The target is a recombinase from Micrococcales.

Target sequence: MDQVTSVPNVDHECFQRVLADSTNRIEWLRARSQGITATDVAKLSTEKSIRNAAWDKLYGSGFSGNTYTEHGRRREPVIAAWVQENFNIFPSSQLFHSQNSRLHLATPDGLGFDQDGAPVLAEIKTTNKPFKRIPKNYLRQVLWQQHVIGAQRTLFVWEQHYNFVPVQAVPEFLWIERDDSMIQDLIDKAEQLIAALRESTSREQQYLDYGPAALRL

Starting minibinder sequence: MEGLTPKQKRRVKLIKIADQLNEIKIKLVAADEIFPDSDDNPPEIKELKRKIKEEVAPVIDLIKIAHSLM

A model of the two together, with the target as the first chain:
């Protein structure tokens, strides 16, 4: 018997591309503001949506579309432990940048490695309604995370609840395989967003000797 | 700032103000997260979270918009 499954590769090169940890909320929020995240990319489907995303990133309140609920906070660690136990994908709170761009950012909920040493991700959702298929905005988020980290697939995991009680003992899941054609489309749109952001700030930035934040975009 | 026109000096000031407003918004989000959203939150906490999201944060956005129009 000569088959041995390797322990996950904690020395993988992606760990050299960590910028922040979400457990330090102010530093994590600051680092996210300096680049294009999965949440930013989820919105990008048309030229109009790219303009809207640029507006939101420059002038948005920062509160829209992202609910920080007590139910989610309580359940996500439990679901993450289930993912670790059943799939050997470990909880992650780290913000990564891509190998090719420090502006391409992602914070996966889980990170593991397959037998070939390639990264495998997890994305966890709690919901009060069933998912019949992965919503397109979540698909864009998952594919963007795979691009940033260099992963081949993602375990998309959700737990449905009713009156804040899980309706099943076991979360539901789907595997989302990497799609390089769709990823390239997301990269192209993210670069259009970056160009829009740079044009808006560059006209004013060209007059600064020492601007603290604008240099990061 | 030697050599900058008055218009250029104003633009530098506006960029610095925008950076400060972004820092305030980051801190407001962090403060709101101290008490996650819950129906069980005390009424005074619910009202504080509402004020942050519906009254304070939009004022910051209006100031940023007003500066971008100058």
């Amino acid at each position: 018997m000569d088959q041995v499954t390797s322990v996950p590769n904690v020395d993988h090169e992606c760990f050299q591309r960590v910028l922040a940890d979400s457990t330090n909320r102010i530093e994590w929020l600051r680092a996210r503001s300096q680049g294009i995240t999965a949440t930013d990319v989820a919105k990008l489907s048309t030229e109009k949506s790219i303009r809207n995303a640029a507006w939101d990133k420059l002038y948005g309140s920062g509160f829209s579309g992202n609910t920080y609920t007590e139910h989610g906070r309580r359940r996500e660690p439990v679901i993450a432990a289930w993912v670790q136990e059943n799939f050997n994908i470990f909880p992650s709170s780290q913000l990564f940048h891509s190998q090719n761009s420090r502006l391409h950012l992602a914070t996966p909920d889980g990170l593991g490695f397959d037998q070939d040493g390639a990264p495998v991700l997890a994305e966890i959702k709690t919901t009060n309604k069933p998912f019949k298929r992965i919503p397109k905005n979540y698909l864009r988020q998952v594919l963007w995370q795979q691009h940033v980290i260099g992963a081949q697939r993602t375990l998309f995991v959700w737990e449905q609840h009713y009156n804040f009680v899980p309706v099943q003992a076991v979360p539901e899941f789907l595997w989302i395989e990497r799609d390089d054609s769709m990823i390239q489309d997301l990269i192209d749109k993210a670069e259009q967003l970056i160009a829009a952001l740079r044009e808006s700030t560059s006209r004013e930035q060209q007059y600064l000797d020492y601007g603290p934040a604008a240099l990061r975009l | 700032m030697e050599g900058l026109t008055p218009k250029q000096k104003r633009r530098v000031k506006l960029i610095k103000i925008a950076d400060q407003l972004n820092e305030i918004k980051i801190k407001l989000v962090a403060a709101d997260e101290i008490f996650p959203d819950s129906d069980d939150n005390p009424p005074e906490i619910k009202e504080l979270k509402r004020k942050i999201k519906e009254e304070v944060a939009p004022v910051i956005d209006l100031i940023k918009i007003a500066h971008s129009l100058m």

All structures and outcomes described here are computational predictions, and none has been checked by experiment.

## Variant 1: Lys25Trp

The binder mutation Lys25Trp scores far below the starting design, which remains the parent. Lys25, in the binder's first helix, hydrogen-bonds to the backbone of target Gly60 and rests against target Ser61. With tryptophan there, the binder can no longer be placed reliably. A bulky, rigid ring probably fits poorly against this target loop.

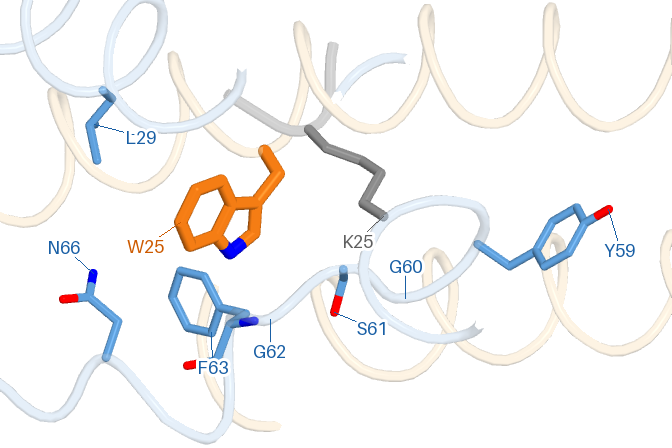
Lys25Trp beside target Gly60 and Ser61, with the old side chain in gray, the new one in orange and target residues in blue. Only one of the repeated predictions is pictured each time, with dashes for its possible hydrogen bonds; the text counts only contacts that most of the models share.

## Variant 2: Asp61Thr

In the second helix, Asp61Thr is predicted to be beneficial. The aspartate touches target Tyr59 and Gly60 and hydrogen-bonds to the backbone of Ser61. Threonine concentrates on Tyr59, lying against it and bonding to its backbone. A small, uncharged side chain may sit more comfortably beside this aromatic residue. The variant becomes the parent.

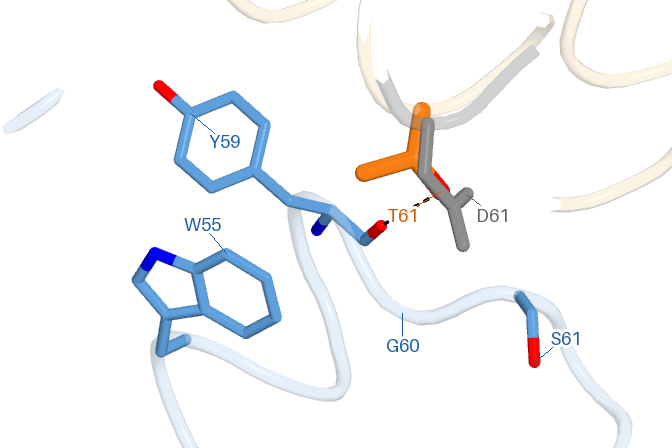
Asp61Thr with target Tyr59, Gly60 and Ser61.

## Variant 3: Leu28Ala and Ala57Phe

Together, Leu28Ala and Ala57Phe score below the parent and are dropped. Shortening Leu28 removes its contact with target Phe63, while Phe57 reaches only the target residues that alanine already touches, Ser61 and Phe63. The binder shifts, and its Val29 loses target Gly62. Lost packing, crowding or both could be responsible.

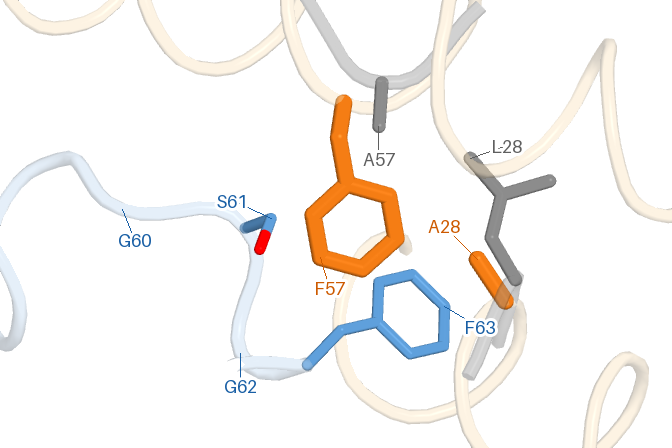
Leu28Ala and Ala57Phe around target Ser61, Gly62 and Phe63.

## Variant 4: Asp37Leu

Asp37Leu, in the loop between the binder's helices, is predicted to be neutral, so the parent keeps its aspartate. Both residues form backbone-to-backbone hydrogen bonds with target Tyr68 and Glu70 and touch Thr69. Such bonds need no particular side chain, which may explain the tolerance. Leucine's extra contact with target Thr67 brings no evident gain.

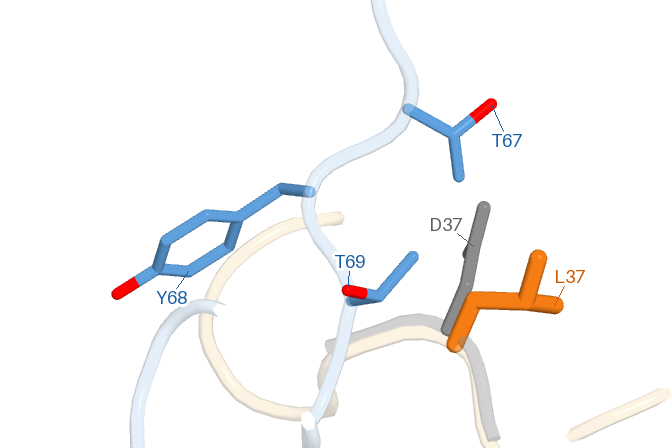
Asp37Leu next to target Thr67, Tyr68 and Thr69.

## Variant 5: Ile26Ser

The prediction for Ile26Ser is strongly deleterious, and the parent stands. From the first helix, binder Ile26 nestles against the target's own Ile26, Leu29 and Arg30. The serine variant yields no dependable binding arrangement. Serine is probably too small and polar to cover this largely hydrophobic patch of target helix.

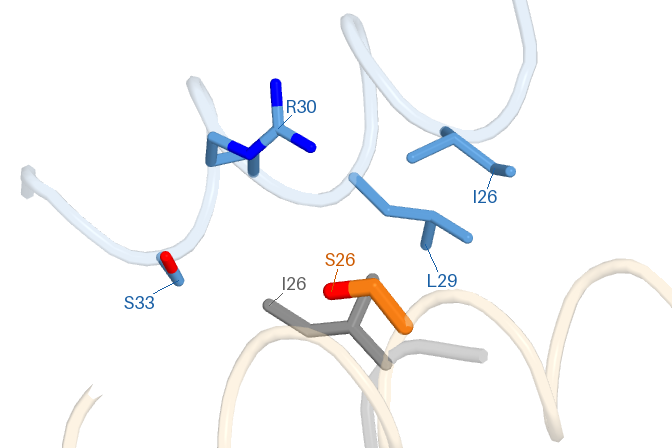
Binder mutation Ile26Ser facing target Ile26, Leu29 and Arg30.

## Variant 6: Lys25Gln

Lys25Gln scores about level with the parent and is not adopted. Glutamine preserves the hydrogen bond to the backbone of target Gly60 and adds contact with Ser61. Elsewhere, binder Ser38 gains target Glu70, and binder Ala57 loses target Ser61. The positive charge at position 25 appears dispensable when a long, flexible hydrogen-bond donor takes its place.

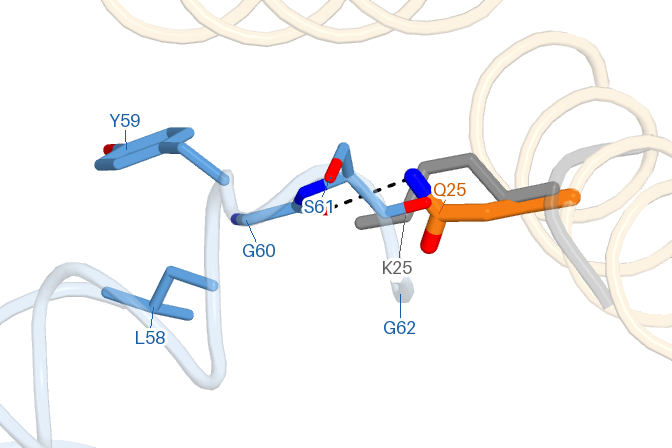
Lys25Gln near target Tyr59, Gly60 and Ser61.

## Variant 7: Asp40Lys and Ser68Lys

The pair Asp40Lys and Ser68Lys scores above the parent, and both are carried forward. Near the end of the second helix, Lys68 keeps serine's contact with target Tyr59 and also reaches the backbone of target Ser200 with a hydrogen bond. Binder Arg11 picks up a contact with target Glu204.

Loop position 40 has no lasting target contact before or after. Lysine's longer reach at position 68 is therefore the more visible explanation, but the mutations are not tested separately, and both make the binder more positive.

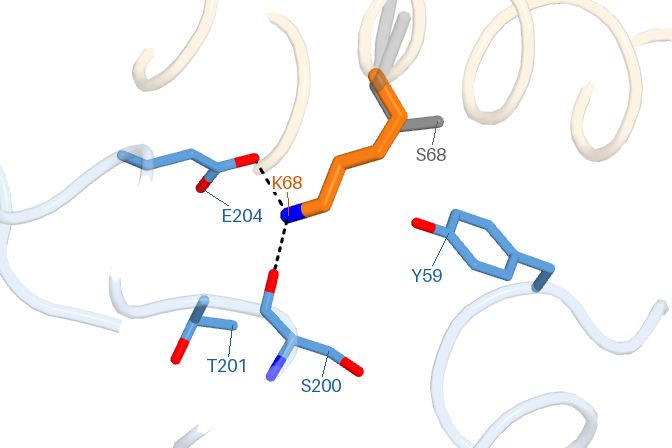
Ser68Lys with target Tyr59, Ser200 and Glu204.

## Variant 8: Ile15Arg and Glu55Ala

Combining Ile15Arg with Glu55Ala is predicted to be beneficial, giving a new parent. The local contacts do not explain why. In the first helix, position 15 trades hydrophobic packing against target Leu208 for a potentially repulsive spot near target Arg203. Position 55, in the second helix, has no consistent target partner in either form.

The binder as a whole shifts, however. Its Asp19 gains a salt bridge with target Arg216, and its Val56 settles against target Ser61 and Phe63. Meanwhile, binder Ile52 and Ala57 leave Phe63, and binder Thr61 loses its hydrogen bond to target Tyr59. The benefit may come from this rearrangement, which cannot be assigned to either mutation alone.

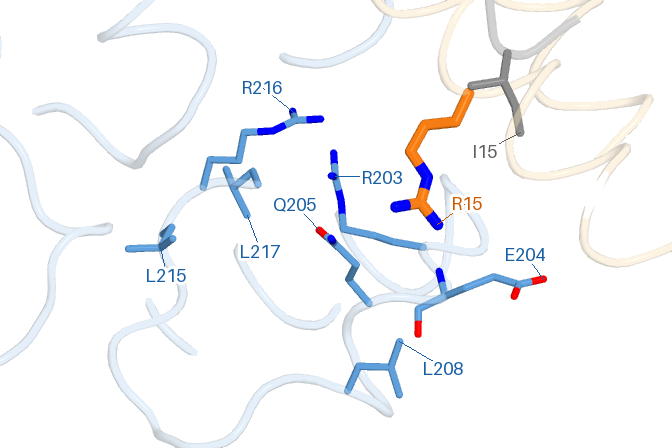
Ile15Arg among target Arg203, Glu204, Leu208 and Arg216.

## Variant 9: Asp19Ala and His67Glu

With Asp19Ala and His67Glu, the design scores far below the parent, and neither is kept. Alanine removes the first helix's salt bridge to target Arg216. In the second helix, His67 both hydrogen-bonds to target Tyr59 and lies against it. Glutamate keeps a hydrogen bond there and engages target Ser202, but gives up the tyrosine packing, as does binder Ile63. The new contacts apparently cannot make up for the lost salt bridge, the lost packing or both.

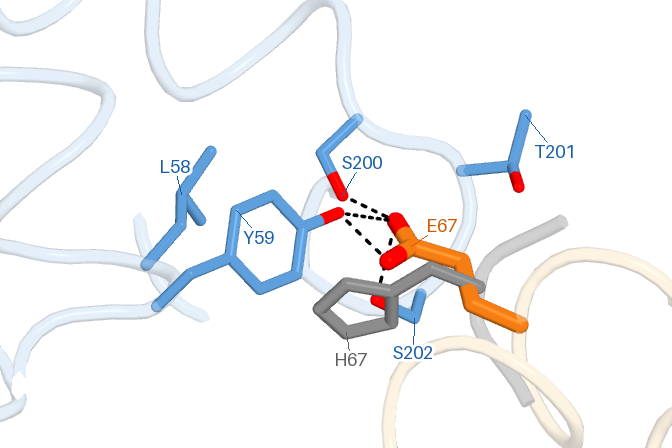
His67Glu beside target Tyr59 and Ser202.

## Variant 10: Pro36Phe

Pro36Phe comes out neutral, leaving the parent unchanged. Proline in the binder's loop touches target Thr69, Glu70 and Arg73, whereas phenylalanine retains only Arg73. Binder Glu33 also loses target Tyr68, and binder Asp37 loses its backbone hydrogen bond with target Glu70. This part of the interface may contribute little, or the ring's contact with arginine may compensate.

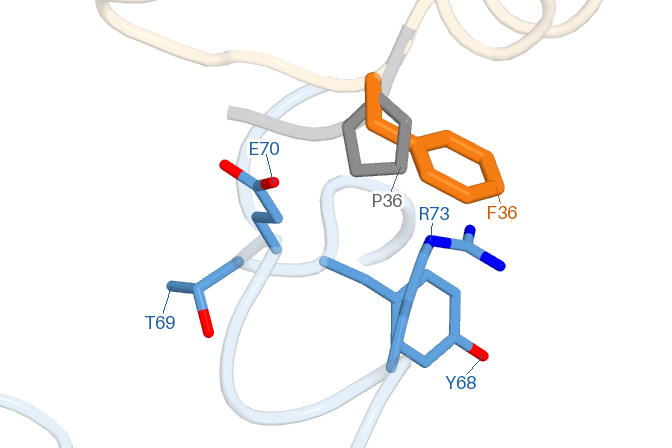
Pro36Phe with target Thr69, Glu70 and Arg73.

## Variant 11: Arg15Glu and Glu23Lys

Two charge reversals in the first helix, Arg15Glu and Glu23Lys, are predicted to be strongly deleterious and are discarded. In the parent, Arg15 sits near target Arg203, while Glu23 leans on target Arg30 and forms a salt bridge with it. The variant has no reliable placement on the target. On charge alone, Glu15 should suit Arg203, whereas Lys23 would repel Arg30. That makes Glu23Lys the likelier cause, although the pair cannot establish it.

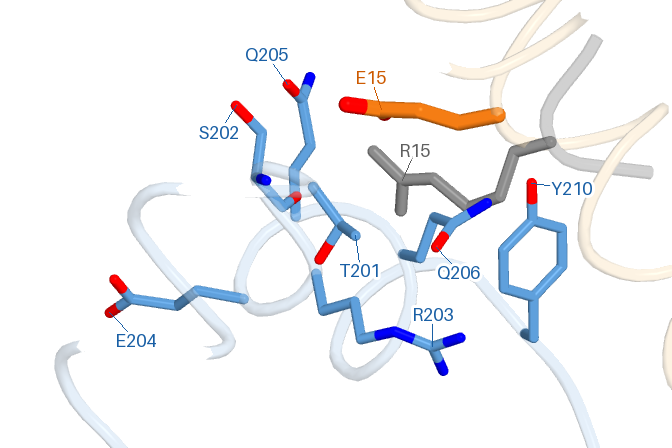
Arg15Glu near target Arg203, Glu204 and Gln205.

## Variant 12: Lys25Thr and Lys53Tyr

The variant carrying Lys25Thr and Lys53Tyr scores far below the parent, so both lysines stay. Lys25 donates its hydrogen bond to the backbone of target Gly60, and Lys53, in the second helix, lies against target Phe63. Once they are replaced, no trustworthy complex emerges. Threonine may be too short to reach the backbone, and tyrosine may crowd Phe63, but their effects cannot be separated here.

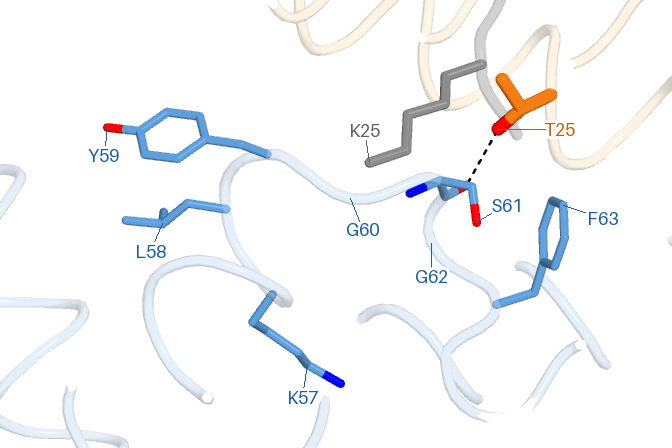
Lys25Thr alongside target Gly60, Ser61 and Phe63.

## Variant 13: Lys25Ser

On its own, Lys25Ser is predicted to be strongly deleterious and is rejected. The parent's bond to target Gly60 again gives way to an uncertain binding arrangement, so a short residue at this position is enough to do the damage. The results at position 25 suggest a need for both reach and slenderness. Lysine and glutamine have both, serine and threonine are short, and tryptophan is bulky.

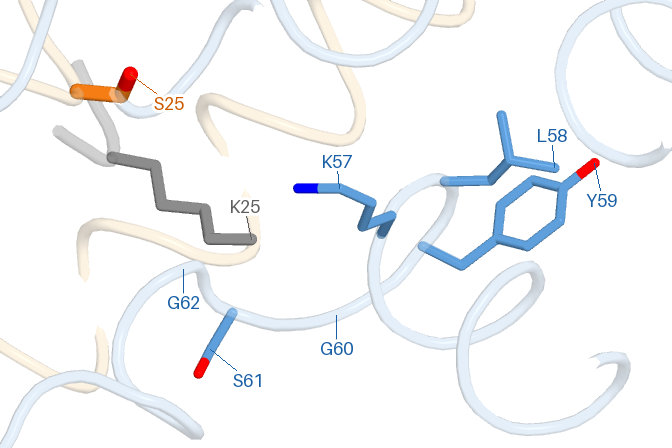
Lys25Ser by target Tyr59, Gly60 and Ser61.

## Variant 14: Asp37Pro and His67Lys

Asp37Pro with His67Lys scores far below the parent and is set aside. Pro37 preserves the backbone hydrogen bond with target Glu70. Lys67 leaves target Tyr59 to bond with the backbone of target Leu217, and binder Ile63 also loses Tyr59, while binder Arg15 gains target Asp209.

As in variant 9, replacing His67 coincides with less packing around Tyr59. This hints that the histidine ring matters, though each case includes a second mutation, and proline could strain the loop.

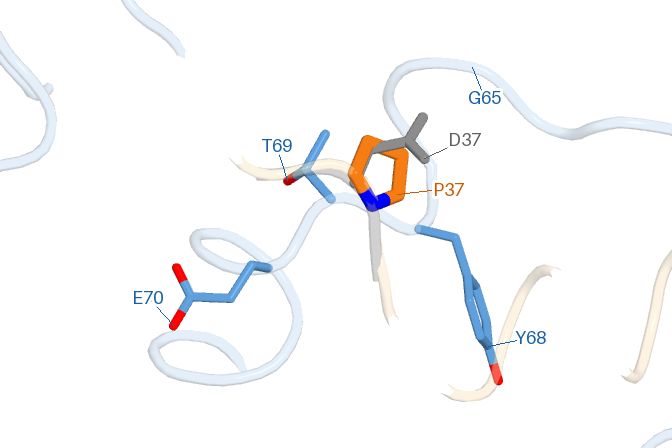
Asp37Pro next to target Tyr68, Thr69 and Glu70.

## Variant 15: Val29Ser and Glu33Ile

In the first helix, Val29Ser and Glu33Ile are together predicted to be strongly deleterious, and the parent is retained. Val29 fits against target Leu29, Gly62 and Phe63, which serine only grazes. Ile33 still touches target Arg25 but cannot form glutamate's salt bridge, and it loses Tyr68.

The binder's loop loosens too: Pro36 leaves target Thr69 and Glu70, and Asp37 loses its backbone bond to Glu70. Binder Ala30 does gain target Ile26. Both mutations look chemically mismatched, with a polar group on a hydrophobic patch and a hydrocarbon facing a charge.

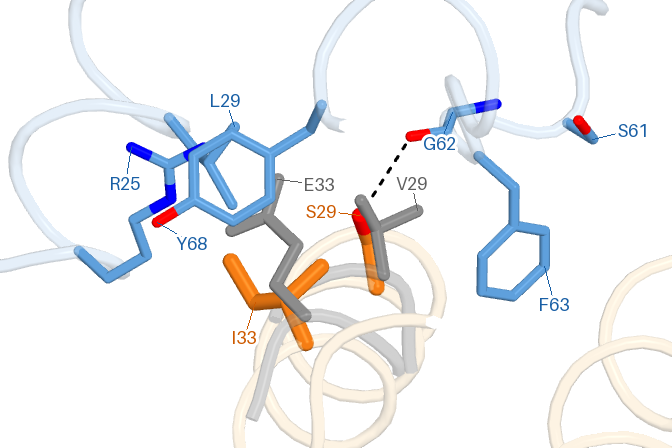
Val29Ser and Glu33Ile opposite target Arg25, Leu29, Phe63 and Tyr68.

## Variant 16: Val29Tyr

Val29Tyr scores below the parent and is not kept. Tyrosine maintains contact with target Gly62 and Phe63 and adds packing and a backbone hydrogen bond at Ser61, but loses target Leu29. Binder Lys25 also loses its bond to target Gly60, while binder Val56 and Ile63 part from target Ser61 and Tyr59, respectively. The larger ring seems to make its new contacts at the expense of others.

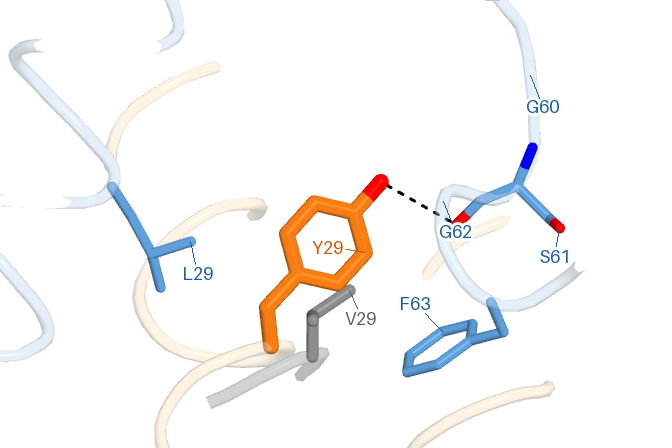
Val29Tyr with target Leu29, Ser61, Gly62 and Phe63.

## The best design

Variant 8 is the best overall. It carries Asp61Thr, Asp40Lys, Ser68Lys, Ile15Arg and Glu55Ala, scores far above the starting design, and has a confidently predicted interface.

Final sequence: MEGLTPKQKRRVKLRKIADQLNEIKIKLVAADEIFPDSDKNPPEIKELKRKIKEAVAPVITLIKIAHKLM

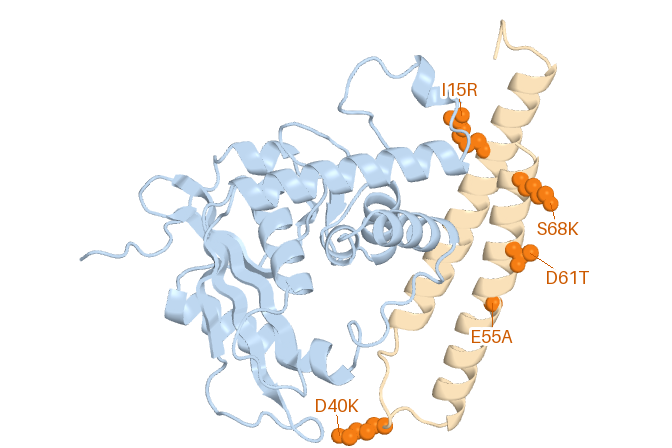
The final complex, with the target in pale blue, the binder in pale orange and side chains that differ from the start as orange spheres.

## What this target wants from a binder

The predictions favor a hydrophobic center on the binder's first helix, with Ile26 against target Ile26, Leu29 and Arg30, and a compact Val29 against target Leu29, Gly62 and Phe63. Beside them, position 25 does best with a long, slender donor, lysine or glutamine, that reaches the backbone of target Gly60. Single mutations support all three preferences.

Paired mutations suggest, less directly, keeping acidic residues at binder positions 19, 23 and 33, opposite target Arg216, Arg30 and Arg25. On the second helix, the predictions favor threonine over aspartate at position 61. The best design covers target Phe63 with binder Lys53 and Val56, and surrounds target Tyr59 with binder Ile60, Ile63, Lys64 and His67. The binder's loop is more forgiving, accepting Phe36 or Leu37 without gain.

The changes to avoid, by these predictions, are a small polar residue at position 26, a short or bulky one at 25, and a large ring at 29. Serine at 29, breaking the salt bridges to the target's arginines and stripping the packing from its Tyr59 are probably best avoided too.